The target is the peroxide stress protein YaaA from Clostridium saccharobutylicum, possibly a single domain of it.

Target sequence (residues cited without a prefix): MYSKSLYISLSKFSSFISCTFAEYKEDKIITKGTFAKMARGEMIRYMTEETIENISAIKNFNRLGYKYSEEKSNDKNIVFIR

Starting antibody Fv (heavy chain H: and light chain L:, each numbered sequentially): VH: EVQLVQSGPELKKPGASVKVSCKASGYTFLYYIINWVRQAPGQGLEWMGWILPYDGDLTYADDFKGRFVFSLDTSVSTAYLQISSLKAEDTAVYYCERGHFFDNWGQGTLVTVSS VL: DIQVTQSPSSLSASVGDRVTITCITSTDIYRDLNWYQQKPGKVPKLLISGASTLQPGVPSRFSGSGSGTDFTLTISSLQPEDVATYYCLQNYRTTATFGQGTKVEIK

Backbone model:
């Protein structure tokens, strides 16, 4: 896989948002791992189950121990860390 | 509907142990952390830590590293808090709570430690 | 662990008064701070998430502000049903810390 991010296109906007699922390993942030791959799938399932259509609601994702990190996020990439 | 149903009140003597249960229903138990929160009579809320049922990963708050142990039985969607070597100051209501937003609480379990 | 200092510990105000409660954290937590209301014998209820996001069903007289280390909950016009204890909670990264609480009463 050449991308470790989930790209989301909101139906009412012409732009994409990237979601990254990371975890602390010792003192480092990593994006590899079984949980990151599963989290990308769970985000899609969450969006379908909750009919998520906006960025604010995407930030409420908290499955598999992940939580939105404003510190690591920016306008183009929303980071969730466990 | 998300529900967290806790075990009933406990009356214990100092030095004993207690195990509080928290049975979850209405959601996928493996997917959400379970927090434990303490509230002594007339006092504020204290976060004790969390456990993730999916893999058993956990964190204890600094003040709760030692006599407090989180565990799970995923076959019955149940989380447990065990407190050993009970002290009078452990008298409190203990809550389980689901997720990072602290908006899905169990009803609380009163543990009273008295001579 | 991140320390949270909530003030005041208690206050008494009249119906219609503006009430302000503050929380100060020991380190920058960005906006990872929530506000809760707890009435006697009840579990806490989430009022505001992410420092300023009002939860569905919460009256608009409640508002939150702040970022970094200084945070404020405001009740613009205190009502009798607002008698409760209020808590902030930092949930930055993998830990959480409640403030010690603010008991709000009507004169």
């Amino acid at each position: 896989m050449y991308s470790k991010s989930l790209y989301i296109s909101l139906s009412k906007f012409s732009s994409f948002i990237s979601c990254t699922f990371a975890e602390y390993k010792e003192d480092k942030i990593i994006t590899k791992g079984t949980f990151a791959k599963m989290a990308r799938g769970e985000m899609i399932r969450y969006m379908t189950e909750e009919t998520i259509e906006n960025i604010s609601a995407i930030k409420n994702f908290n499955r598999l121990g992940y939580k939105y990190s404003e510190e690591k996020s920016n306008d183009k990439n929303i980071v969730f860390i466990r | 509907e998300v529900q967290l149903v806790q075990s009933g009140p406990e009356l214990k003597k100092p030095g004993a142990s207690v195990k509080v249960s928290c049975k979850a229903s209405g959601y996928t138990f493996l997917y959400y952390i379970i927090n434990w929160v303490r509230q002594a009579p007339g006092q504020g809320l204290e976060w004790m830590g969390w456990i993730l049922p999916y893999d058993g990963d956990l964190t204890y708050a600094d003040d709760f590293k030692g006599r407090f142990v989180f565990s799970l039985d995923t076959s019955v969607s149940t989380a447990y808090l065990q407190i050993s070597s009970l002290k009078a100051e452990d008298t409190a209501v203990y809550y389980c709570e689901r997720g990072h937003f602290f908006d899905n609480w169990g009803q609380g379990t009163l543990v009273t430690v008295s001579s | 662990d991140i320390q949270v200092t909530q003030s005041p510990s208690s206050l008494s105000a009249s119906v219609g008064d503006r009430v302000t409660i503050t929380c100060i954290t020991s380190t920058d937590i960005y906006r990872d701070l929530n506000w809760y209301q707890q009435k006697p014998g009840k579990v806490p209820k989430l009022l505001i998430s992410g420092a300023s996001t009002l939860q569905p069903g919460v009256p608009s007289r409640f508002s939150g502000s702040g970022s970094g280390t200084d945070f404020t909950l405001t009740i613009s016009s205190l009502q009798p049903e607002d008698v409760a204890t209020y808590y902030c909670l930092q949930n930055y990264r993998t830990t959480a810390t409640f403030g010690q609480g603010t008991k709000v009463e009507i004169k």

All structures and binding outcomes here are computed predictions, and none has been tested by experiment.

The first design makes the change L:D32→Q in CDR-L1. Relative to the template, the best design so far, it is predicted to be an equivalent binder. The aspartate has no steady contact with the target, and the longer, neutral glutamine only grazes K67, Y68, S69 and E70. L:R31 meanwhile loses its backbone hydrogen bond to E70. The starting sequence remains the template.

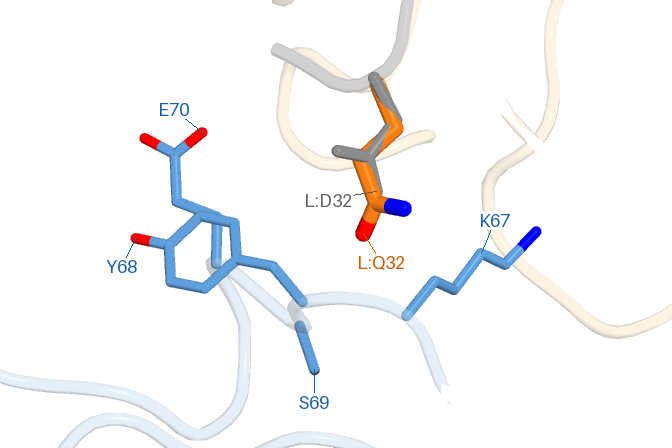
L:D32→Q beside K67, Y68, S69 and E70, with the old side chain in gray, the new one in orange and target residues in blue. These views use one predicted model apiece and draw its polar contacts as dashes; the discussion ignores those that don't recur across predictions.

If L:Y92→H is made in CDR-L3, the antibody is expected to bind about equally well. The tyrosine lies against E71 and hydrogen-bonds to it, whereas the smaller histidine only brushes K67 and E71. Packing against G65 also passes from H:L52 to H:H100. The tyrosine's hydrogen bond appears dispensable, and the template stays as it is.

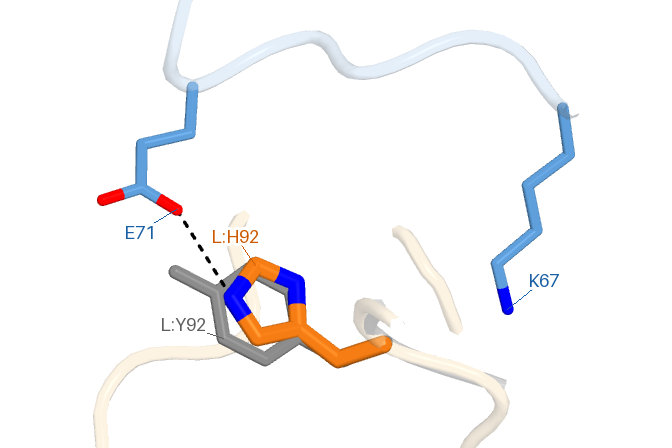
L:Y92→H near K67 and E71.

Comparing H:L52→F, in CDR-H2, with the template gives weaker predicted binding. The leucine rests on L64 and G65 in a target loop. With phenylalanine, the complex cannot be modelled with confidence, so there are no new contacts to read. A rigid ring may be too bulky here, and leucine is retained.

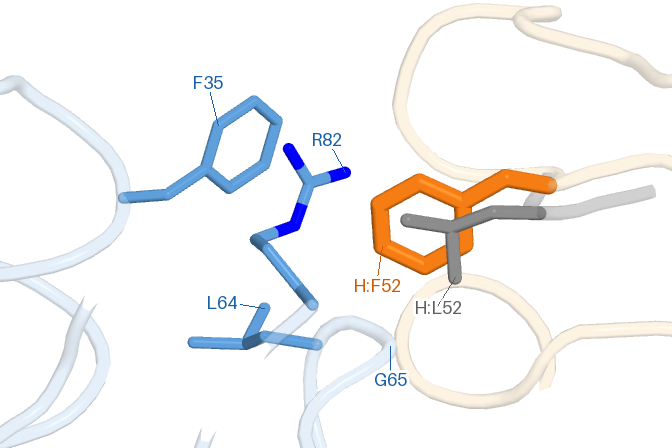
H:L52→F with F35, L64, G65 and R82.

With H:F101→I in CDR-H3, the design likely ranks below the template as a binder. The phenylalanine packs against N60 and N62, and the isoleucine variant has no reliable pose. A flat ring may cover these two asparagines better than a branched aliphatic group can. The change is dropped.

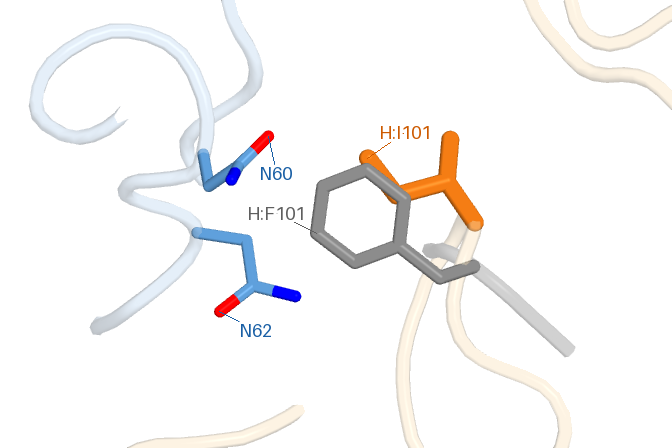
H:F101→I next to N60 and N62.

For L:R93→K in CDR-L3, binding is expected to fall. The arginine packs against and hydrogen-bonds to Y24, forms a salt bridge with E71 near the like-charged K72, and bonds to K67 through its backbone. Lysine keeps the charge but lacks the flat guanidinium group, and its placement is uncertain. This template may depend on the arginine's contacts to settle its pose, and it is left unchanged.

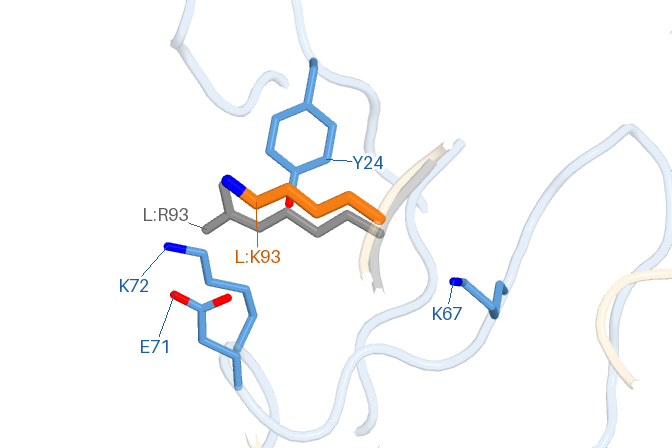
L:R93→K among Y24, K67, E71 and K72.

Relative to the template, H:Y31→N/H:Y32→L/L:Y92→N is predicted to make a poorer binder. In CDR-H1, H:Y31 packs against E42, R63 and L64, hydrogen-bonds to E42 and pairs its backbone with that of L64. H:Y32 covers N62 and R63 and hydrogen-bonds to R63, while L:Y92 engages E71. Replacing all three rings with smaller side chains leaves no dependable pose. The loss cannot be assigned to any one change, and none is kept.

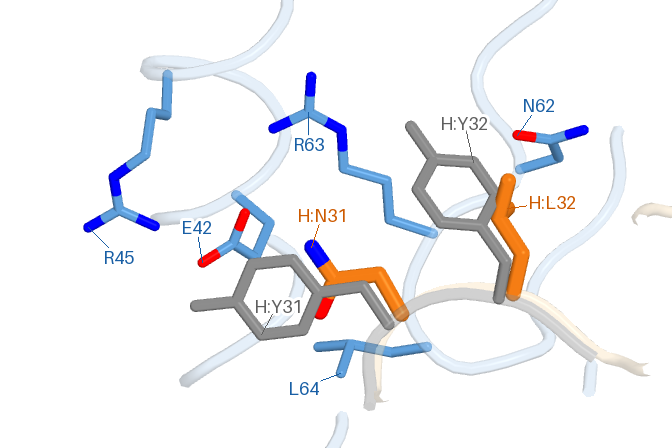
H:Y31→N/H:Y32→L laid onto the template's pose, with E42, R45, N62, R63 and L64.

If L:R31→H is made in CDR-L1, the antibody is predicted to bind better. Both residues pack against E70 and bond to it through their backbone, but histidine replaces the salt bridge with a side-chain hydrogen bond. Nearby, L:D32 gains a salt bridge with K67. Three contacts disappear: H:L52 with G65, the packing of L:Y92 on E71, and the backbone bond from L:R93 to K67. The compact ring may seat the loop better against E70, although this mixed exchange does not establish a cause. This design becomes the template.

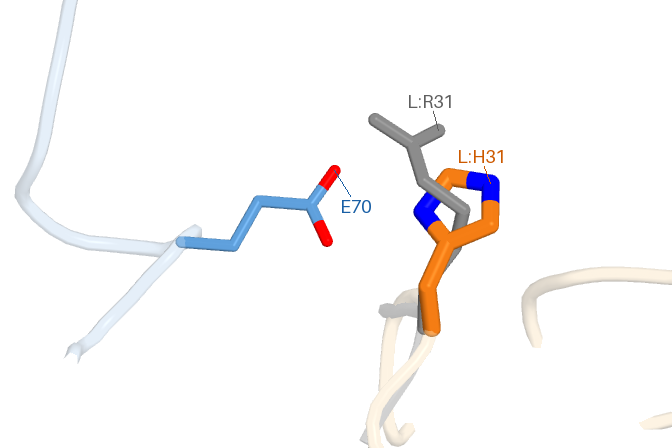
L:R31→H at E70.

With H:Y31→R, the design likely ranks far above the template as a binder. In this template the tyrosine packs against E42 and L64. Arginine preserves the backbone pairing with L64, lies along E42, R45 and R63, and forms salt bridges with the helix residues E42 and E49. Those acids plausibly offset the nearby positive charges of R45 and R63. The gain could reflect the new charge pairs, the removal of a ring poorly suited to this charged patch, or both. The change is carried forward.

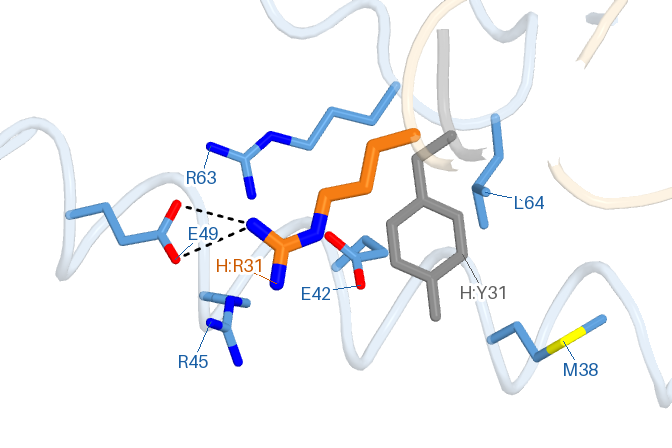
H:Y31→R with M38, E42, R45, E49, R63 and L64.

For L:R93→K on the updated template, binding is expected to hold. Lysine still packs against Y24 but gives up the arginine's hydrogen bond to Y24 and salt bridge with E71. The same change was unfavorable in the starting design, so the improved interface may depend less on this side chain. Arginine stays.

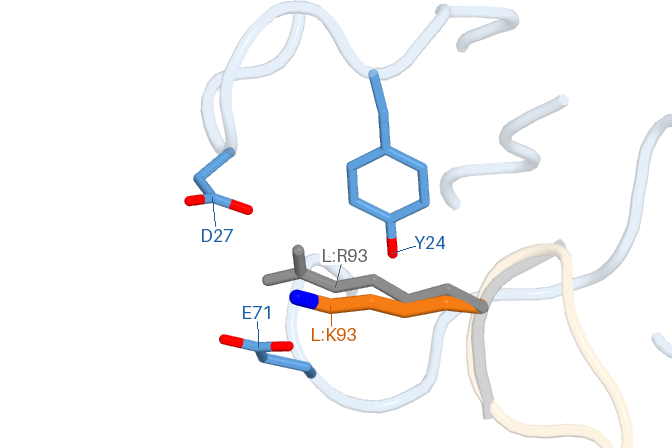
L:R93→K near Y24, D27 and E71.

Relative to the current template, L:D32→Q gives an equivalent binder in the prediction. The aspartate's salt bridge with K67 is lost, while glutamine packs against E70 and hydrogen-bonds to the backbone of Y68 and E70. L:R93 also regains its backbone bond to K67. The two sets of contacts seem to be of similar value, and the template is unchanged.

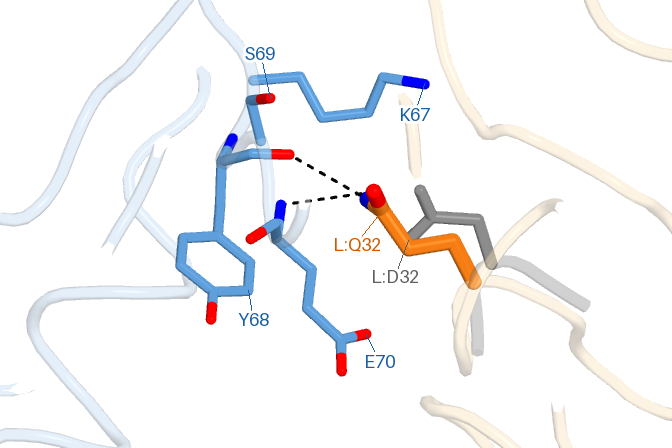
L:D32→Q alongside K67, Y68, S69 and E70.

If H:R31→T is made, the antibody is predicted to bind about as well as the template. Threonine loses the salt bridges with E42 and E49, but also avoids the like charges of R45 and R63. It keeps the backbone pairing with L64 and packs against that residue. The salt bridges are therefore apparently not essential, and much of the earlier gain may have come from removing tyrosine. The template keeps arginine.

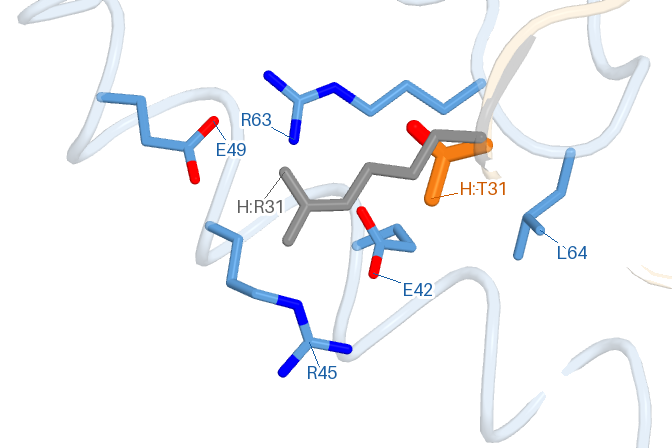
H:R31→T with E42, R45, E49, R63 and L64.

Set against the template, H:Y54→H/L:D32→Q/L:Y92→K improves predicted binding. In CDR-H2, histidine packs against M38 and L64 just as tyrosine does. L:Q32 again trades the K67 salt bridge for packing on E70 and bonds to the backbone of Y68 and E70. At L:92, the tyrosine's hydrogen bond to E71 and backbone bond to K67 give way to a lysine that lies against E71 and pairs with its charge. L:R93 and L:T94 also gain packing on I81. The glutamine alone made little difference, so the gain probably involves one or both of the other changes, but neither is isolated. All three enter the template.

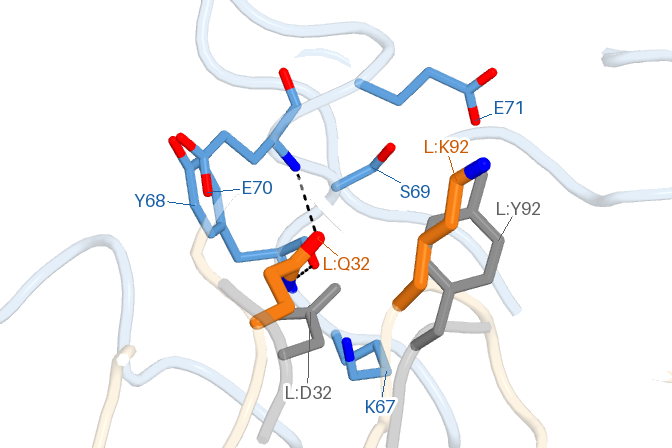
L:D32→Q/L:Y92→K with K67, Y68, S69, E70 and E71.

With the reversion H:R31→Y, the design likely ranks below the template as a binder. Tyrosine keeps the backbone pairing with L64 and packs against E42 and L64, but loses the R63 packing and both salt bridges. Since threonine was tolerated without those bridges, a poor fit of the bulky ring is a plausible explanation. Arginine is retained.

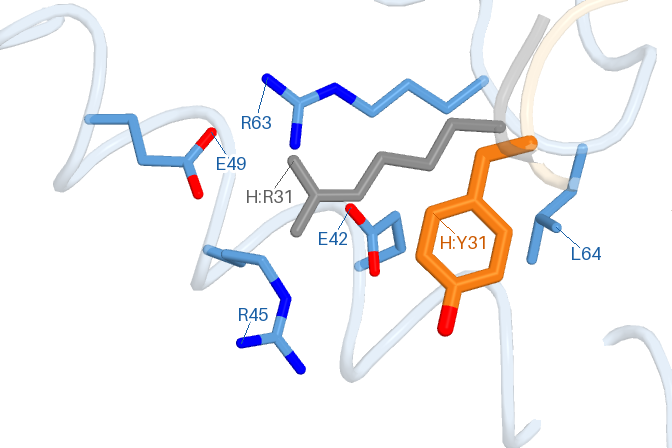
H:R31→Y among E42, R45, E49, R63 and L64.

For H:R31→H/L:Y30→K/L:T94→W, binding is expected to fall sharply. In the template, H:R31 engages E42, E49, R63 and L64, L:Y30 covers E70 and E71, and L:T94 rests on I81 and R82. The variant is modelled in a different pose altogether. H:H31 meets K76, L:K30 meets E50, and L:W94 packs against K12, F13, E53 and N54, with a hydrogen bond to the E53 backbone. These contacts do not reveal which change disfavors the original site, and all three are discarded.

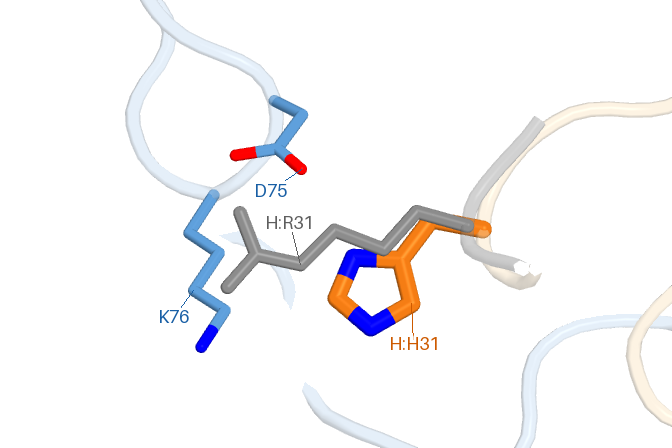
H:R31→H near D75 and K76, with the template laid onto the new pose.

Relative to the current template, H:L52→F is predicted to make a much poorer binder. Leucine packs against L64, and phenylalanine reaches F35 as well. However, H:H54 shifts from L64 to F35, H:D57 loses its salt bridge with R82, and L:R93 loses its packing on I81. The larger ring appears to displace its neighbors, consistent with its unfavorable result in the starting design. Leucine stays.

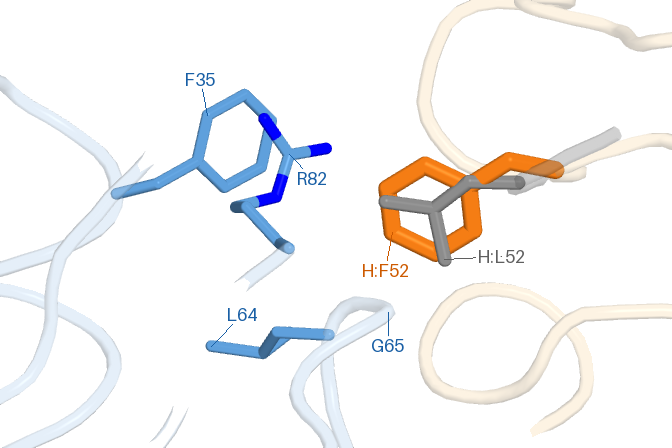
H:L52→F with F35, L64, G65 and R82.

If L:Q32→L/L:N91→D/L:R93→F is made, the antibody is predicted to bind far worse. Leucine cannot reproduce the glutamine's hydrogen bonds to the Y68 and E70 backbone and only skims E70. Aspartate at L:91 keeps the backbone bond to K67 and replaces packing on it with a salt bridge. Phenylalanine at L:93 retains the Y24 packing and K67 backbone bond, but loses the Y24 hydrogen bond, the D27 salt bridge and contact with I81, which L:T94 also loses. Two hydrophobic replacements may suit this polar surface poorly, though the individual effects are unresolved. None of the changes is adopted.

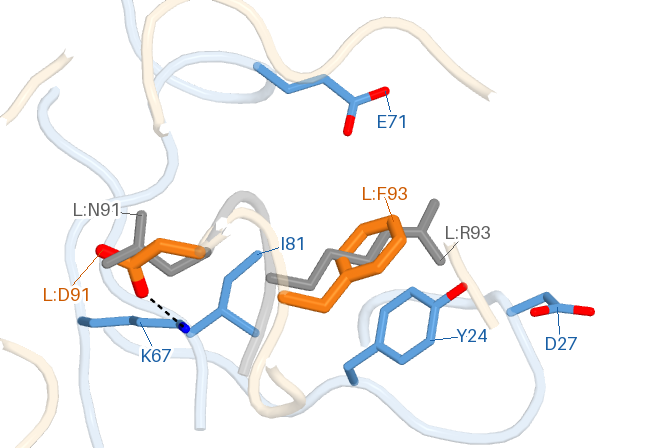
L:N91→D/L:R93→F with Y24, D27, K67, E71 and I81.

The best design overall carries H:Y31→R/H:Y54→H/L:R31→H/L:D32→Q/L:Y92→K. Its interface is modelled with confidence, and it is predicted to bind far better than the starting antibody.

Final sequence: VH: EVQLVQSGPELKKPGASVKVSCKASGYTFLRYIINWVRQAPGQGLEWMGWILPHDGDLTYADDFKGRFVFSLDTSVSTAYLQISSLKAEDTAVYYCERGHFFDNWGQGTLVTVSS VL: DIQVTQSPSSLSASVGDRVTITCITSTDIYHQLNWYQQKPGKVPKLLISGASTLQPGVPSRFSGSGSGTDFTLTISSLQPEDVATYYCLQNKRTTATFGQGTKVEIK

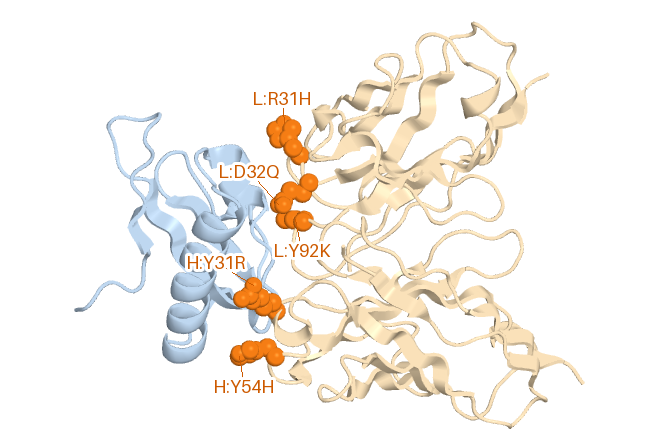
The final complex, with the target in pale blue, the antibody in pale orange and side chains that differ from the start as orange spheres.

The predictions favor a binder that follows the target from N60 to E71, with backbone hydrogen bonds to L64, K67 and E70. On the heavy chain, they favor arginine or threonine over tyrosine at H:31, and leucine over phenylalanine at H:52. H:F101 is preferred to isoleucine against N60 and N62. The best design also keeps H:Y32 on R63, H:H100 on G65 and K67, a ring at H:54 on M38 and L64, and H:D55 and H:D57 paired with R82, although these are not tested individually.

On the light chain, the predictions favor polar partners for the acidic E70 and E71. Histidine is preferred to arginine at L:31, aspartate and glutamine both serve at L:32, and lysine at L:92 belongs to the best combination. Arginine is the safer choice at L:93, since lysine matches it only in an improved template. The predictions argue against added bulk at H:52 and, less specifically, against stripping several interface tyrosines at once or combining hydrophobic replacements at L:32 and L:93. An additional salt bridge or packing contact does not by itself ensure better predicted binding.